User: The target is a formyltransferase family protein from Ferroplasmaceae.

Target sequence: MMENAIITNISATTTARFSGCTIHFATNDVDNGPIIDQRIVNVDDYDTPESLEEKIHEQEHKALVFSINLVLSGNYEINGKRVIRKL

Starting binder: QLSKAERKLMATALSLLGEAGSDEFSDLKVRIKKAKDDKEAVEIFFEFLRVLAALLIKIRSARRSGKKPEISDEVVEEILKNVLKMLKNQ

The two are predicted to dock like this:
């Protein structure tokens, strides 16, 4: 049985210069389905893991709304491992 | 912060969708009642959106396979549209 879902992966590493989140489809076998949207967040010199996580959560909410609107509209295609937006 | 109307729409939708037998919606219903502040309520609300979207994807996949889904994709689509519209107006 194959199930499709929307999954968010967050990278909150304060030693990097960039962080963010990835919204993607998931199938019953993997968490690495086609990517719907990605958001990049700058890691500032004084970010803690907690302040960085808050910045990422703000972007995650925006990416989720965008991704869900795309799914709802049906204006996309899946081409292999890519989501092609038909805006 | 979630408005009173947004909370009521979510509660109504969770009751309707919980009748369809999904454990995820029953869990969300309990969690929203126990939410201690607005921040927790917002996170539960976004999880509700994720679960709704997953349900829609599952229903559309079942229809493509010729299976009869337990709930109409039109019902789920309407709930999603209403919830997303409320977010856009904040």

Model: All structures and binding effects here come from computation, not measurement.

User: The first trial edits the binder with I57L+R60P. In helix 3, Ile57 rests against target Asn4, Phe25 and Val71, while Arg60 hydrogen-bonds to the backbone of target Val71 and Leu72. What happens?

Model: The pair is predicted to weaken binding sharply, and no reliable complex emerges. Proline probably disrupts the helix, though Leu57 may contribute. The starting binder remains the parent sequence.

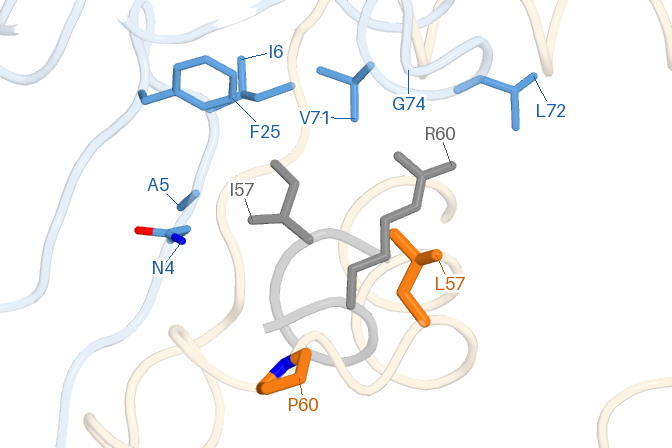
I57L+R60P overlaid on the earlier pose near target Phe25, Val71 and Leu72, with old side chains gray, new ones orange and target residues blue. Here and below, any dashes link polar atoms that lie close in one sampled model; the text goes by what most predictions agree on, which may be fewer bonds.

User: What about E43D+F46N+A53L? Glu43 grazes target His57 and His61, Phe46 contacts target His61 and Leu64, and Ala53 meets target Ile68.

Model: This is predicted to strengthen binding and becomes the parent sequence. The binder shifts: Asp43 hydrogen-bonds to target His57, Asn46 to that residue's backbone and target His61, and Leu53 reaches target Ser67, Ile68 and Val71. Polar partners for the histidines and fuller nonpolar packing may both help.

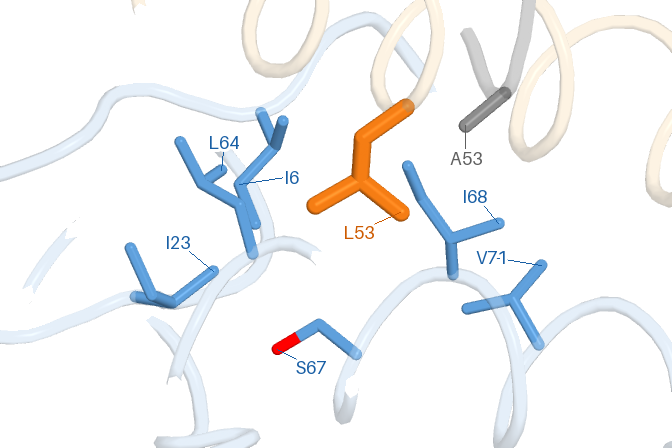
A53L beside target Ser67, Ile68 and Val71.

User: And F45L+Q90M? Phe45 leans on target His61, and the terminal Gln90 on target Val65.

Model: Predicted binding weakens greatly. Leu45 still meets target His61 and Met90 only brushes it, while binder Glu6 loses its hydrogen bond there. An aromatic neighbor may suit this histidine better.

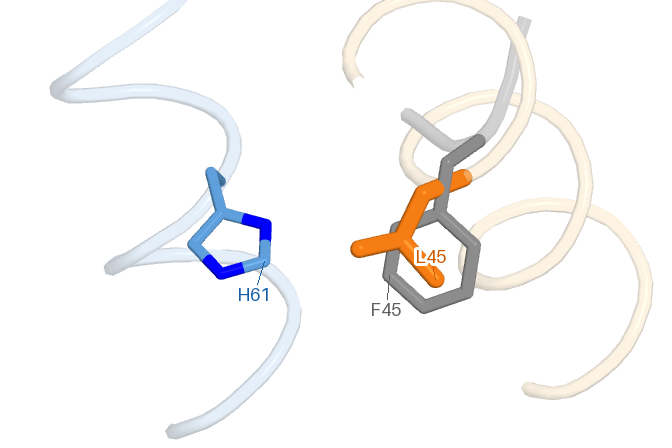
F45L beside target His61.

User: Next is A54V+L56Y+V83M. Ala54 skims target Ala5, while Leu56 and helix 4's Val83 contact target Leu72.

Model: These are predicted to weaken binding substantially. Val54 meets target Ala5 and Tyr56 adds target Val71, but Met83 finds no lasting partner. Three larger side chains may crowd the interface.

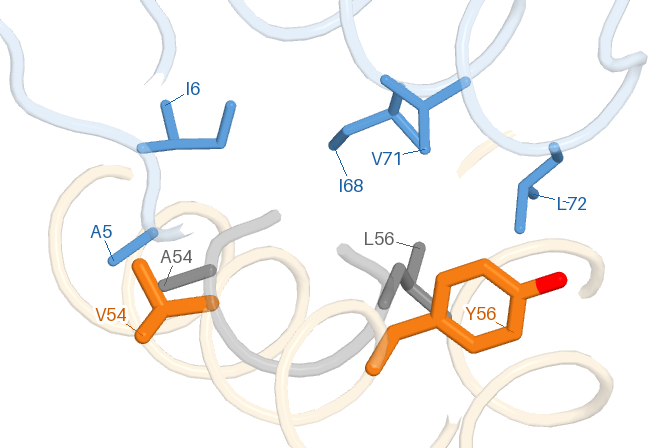
L56Y+A54V near target Ala5, Val71 and Leu72.

User: How does E6L+L49N+L56S fare? Helix 1's Glu6 hydrogen-bonds to target His61, Leu49 covers target Leu64 and Ile68, and Leu56 touches target Leu72.

Model: A large loss of binding is predicted. The binder moves, Leu6 disengages, and Asn49 keeps only target Leu64, although Ser56 meets target Val71 and Leu72. Polar side chains probably suit this greasy surface poorly.

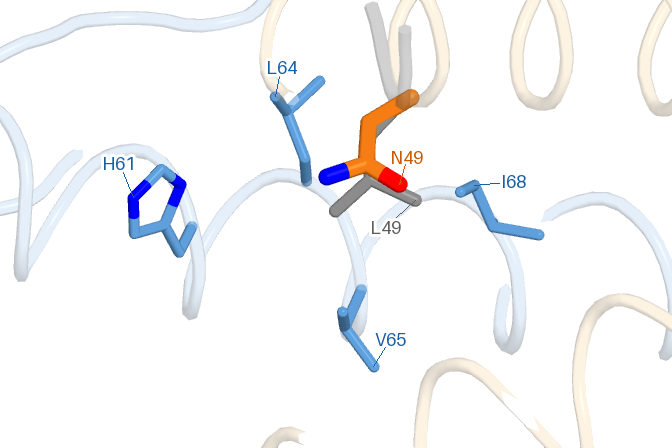
L49N near target Leu64 and Ile68.

User: What of V30I+L87A? Helix 2's Val30 has no consistent target partner, and helix 4's Leu87 lies against target Asn69.

Model: The edits are predicted to weaken binding. Ile30 stays off the interface, Ala87 hardly reaches target Asn69, and binder Lys39 loses its salt bridge to target Glu54. Shortening residue 87 may loosen the binder's seating.

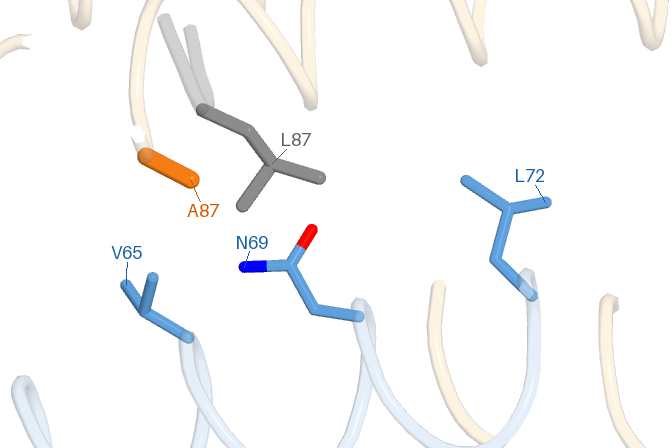
L87A near target Val65, Asn69 and Leu72.

User: Now R50H+L52F+A54L. Arg50, Leu52 and Ala54 lightly touch target Leu64, Ile68 and Ala5, respectively.

Model: Binding is predicted to weaken markedly. Yet His50 hydrogen-bonds to the backbone of target Ala5, Phe52 presses on target Ile68, and Leu54 meets target Asn4 and Ala5. These gains don't explain the outcome.

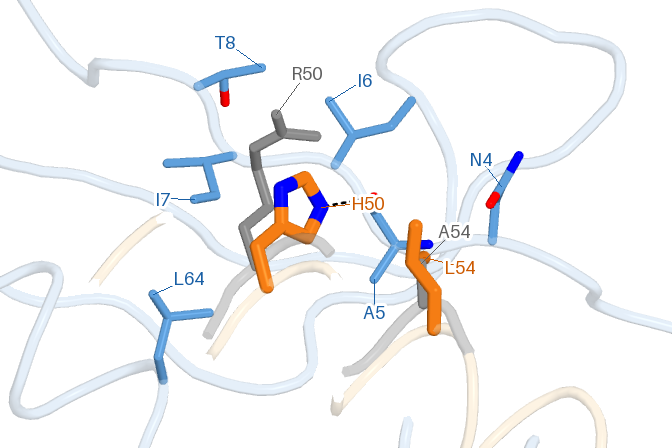
R50H+A54L near target Asn4, Ala5 and Ile7.

User: And D43E+R60K+L80T? Asp43 hydrogen-bonds to target His57, Arg60 now does so to target Tyr76, and helix 4's Leu80 contacts target Leu72.

Model: Predicted binding is essentially unchanged, so the parent sequence stays. Glu43 loses its hydrogen bond, Lys60 makes one to the backbone of target Val71, and Thr80 retains target Leu72. A gain and a loss may cancel.

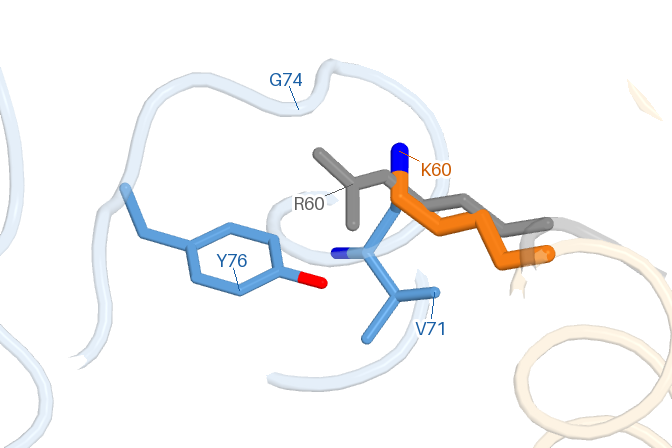
R60K near target Val71 and Tyr76.

User: What does R50D+A54L do? Arg50 only brushes target Leu64, as Ala54 does target Ala5.

Model: It is predicted to weaken binding severely. Asp50 skims target Ile6, Thr8 and Leu64, while Leu54 again meets target Asn4 and Ala5. Both Leu54 variants fare badly, suggesting limited room, but both also remove Arg50.

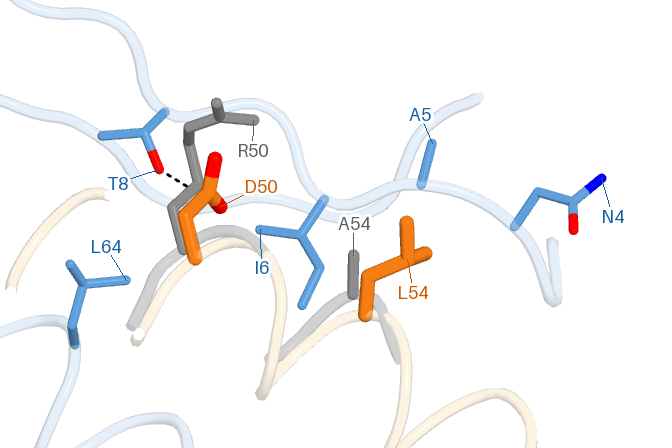
R50D+A54L near target Asn4, Ala5, Thr8 and Leu64.

User: Consider R60W+S61V+Q90R. Arg60 hydrogen-bonds to target Tyr76, Ser61 hydrogen-bonds to target Glu3, and Gln90 touches target Val65.

Model: The prediction is much weaker binding. Trp60 lies against target Tyr76 without a hydrogen bond, and neither Val61 nor Arg90 holds a contact. Losing polar links at this edge is a plausible cause.

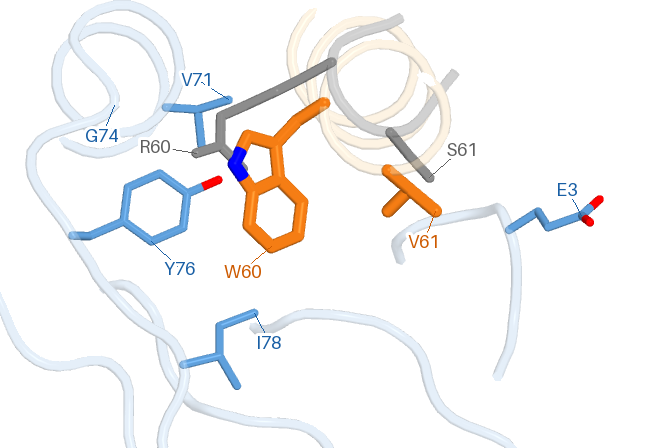
R60W+S61V near target Glu3 and Tyr76.

User: How about L56F+I57V? Leu56 sits on target Leu72, and Ile57 on target Glu3, Phe25 and Val71.

Model: Together they are predicted to weaken binding. Phe56 adds target Ile68 and Val57 adds target Asn4, but binder Lys39 loses its salt bridge and Asn46 its backbone hydrogen bond. Repacking here may unsettle the polar end of the interface.

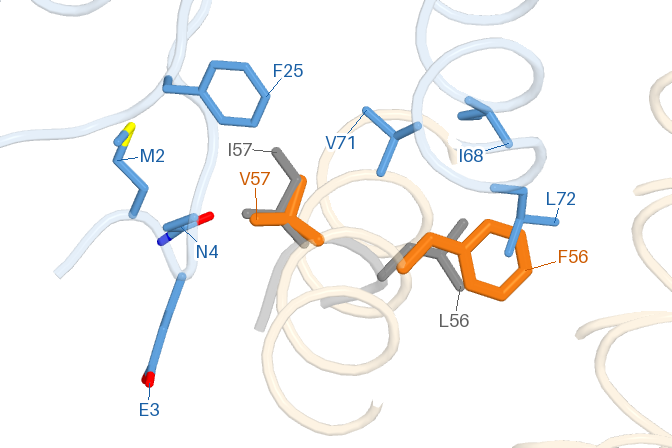
I57V+L56F near target Phe25, Ile68, Val71 and Leu72.

User: Then E6L+I57T? Glu6 hydrogen-bonds to target His61, and Ile57 nestles among target Glu3, Phe25 and Val71.

Model: Weaker binding is predicted. Leu6 again disengages. Thr57 hydrogen-bonds to the backbone of target Asn4 and keeps target Phe25, but gives up the other two partners. The new bond apparently cannot offset these losses.

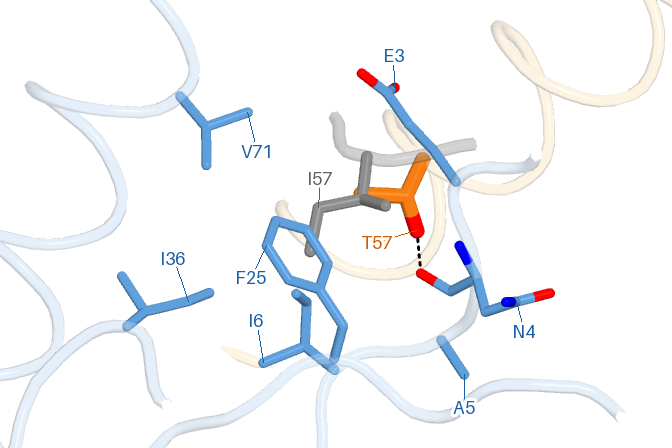
I57T near target Asn4, Phe25 and Val71.

User: What follows from L49F+A54I+L80G? Leu49 spans target Leu64 and Ile68, Ala54 grazes target Ala5, and Leu80 meets target Leu72.

Model: This combination is predicted to weaken binding. Phe49 extends to target His61 and Val65, and Ile54 meets target Asn4, but Gly80 almost loses target Leu72 and binder Lys39's salt bridge breaks. Glycine may also destabilize helix 4.

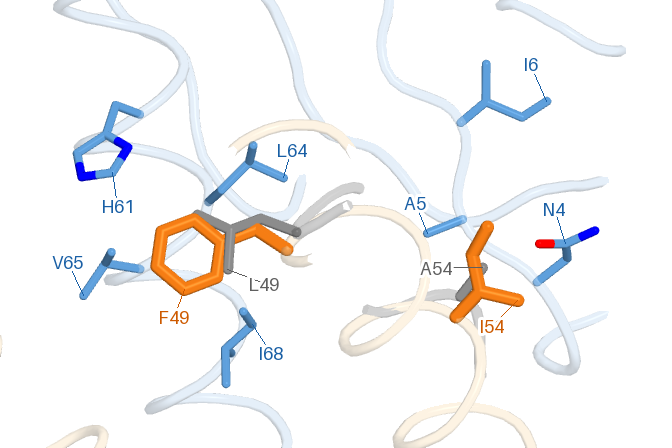
L49F+A54I near target Asn4, His61, Leu64, Val65 and Ile68.

User: And L53Q+R60V+M86E? Leu53 contacts target Ser67, Ile68 and Val71, Arg60 bonds to target Tyr76, and helix 4's Met86 skims target Val65.

Model: Binding is predicted to weaken drastically, with no dependable placement of the binder. Burying polar glutamine in a largely hydrophobic site could be costly, though the other edits may share responsibility.

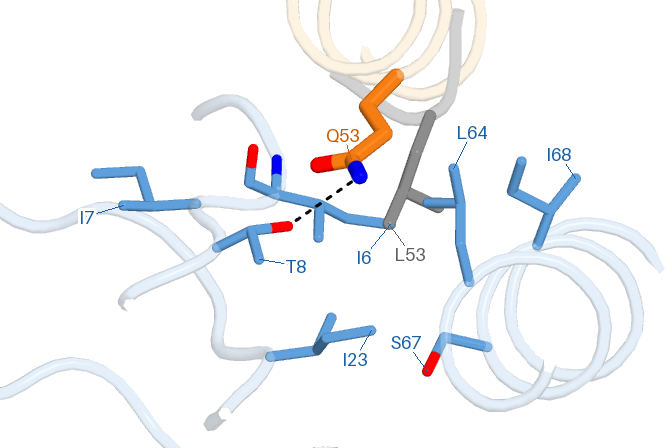
L53Q near target Ile6, Ser67 and Ile68.

User: What about K39L+N46D+L49Q? Lys39 forms a salt bridge with target Glu54, Asn46 hydrogen-bonds to target His61 and the backbone of target His57, and Leu49 covers target Leu64 and Ile68.

Model: Predicted binding falls steeply, and the docking is too uncertain to assign contacts. Leucine cannot form the salt bridge, aspartate lacks asparagine's hydrogen-bond donor, and glutamine is a poor match for nonpolar partners. Any of these could matter.

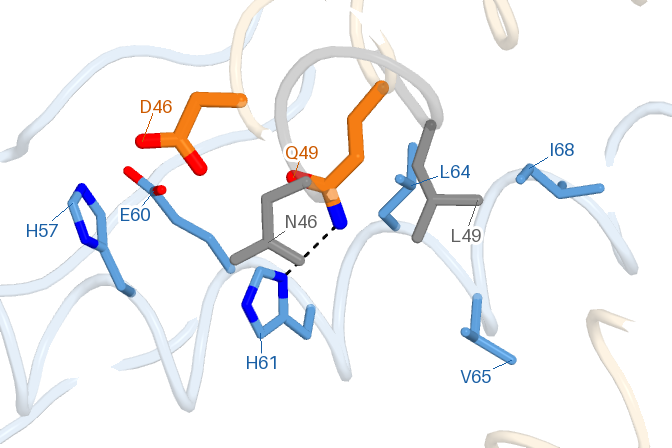
N46D+L49Q near target His57, His61, Leu64 and Ile68.

User: And A54S+R60K? Ala54 lightly touches target Ala5, and Arg60 lies against target Tyr76, hydrogen-bonding to it.

Model: The pair is predicted to strengthen binding and becomes the parent sequence. Ser54 skims target Asn4, Ala5 and Ile6, while Lys60 rests on target Val71 and hydrogen-bonds to its backbone. That bond may pay off now that Asp43 and Leu80 are retained, though serine could also contribute.

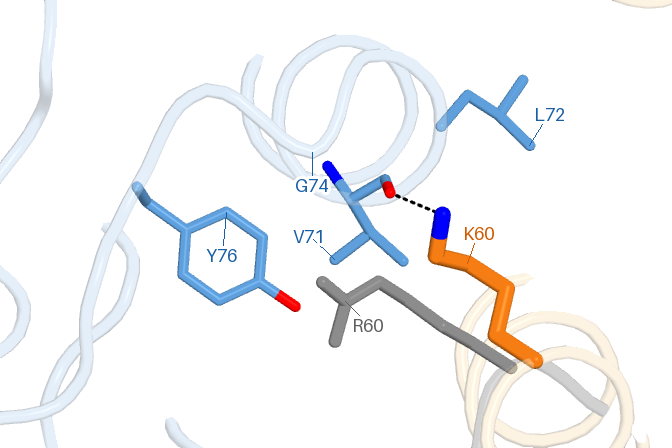
R60K near target Val71 and Tyr76.

User: Which design is best overall?

Model: The one carrying E43D+F46N+A53L+A54S+R60K. Its interface is modelled with confidence, and it is predicted to bind far more strongly than the starting binder.

Final binder: QLSKAERKLMATALSLLGEAGSDEFSDLKVRIKKAKDDKEAVDIFNEFLRVLLSLLIKIKSARRSGKKPEISDEVVEEILKNVLKMLKNQ

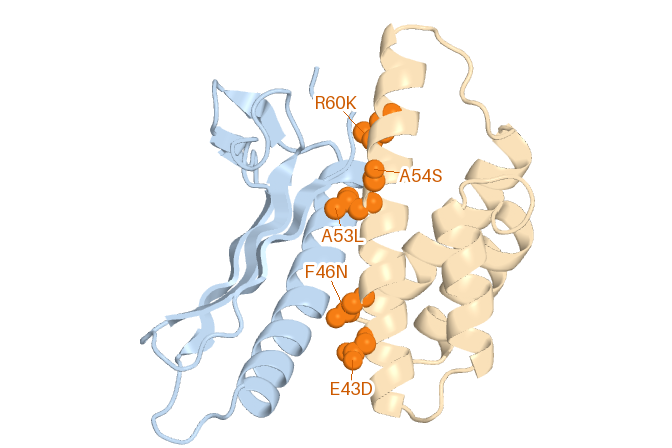
The final complex, with the target pale blue, the binder pale orange and side chains that differ from the start as orange spheres.

User: What does this target want from a binder?

Model: The predictions favor an aliphatic center, mostly on helix 3. Binder Leu49, Leu53, Leu56 and Ile57 cover target Phe25, Leu64, Ile68, Val71 and Leu72, supported by Leu80, Val83 and Leu87 from helix 4.

Around that center, they favor well-matched polar partners: binder Lys39 for target Glu54, Asp43 and Asn46 for target His57, Glu6 for target His61 alongside aromatic Phe45, and Lys60 for the backbone of target Val71. Binder position 54 does best small, as alanine or serine.

They disfavor bulk at binder position 54, aromatics at 56, polar replacements in the center, and proline or glycine in the contacting helices. Since every trial combines edits, these individual preferences remain inferences.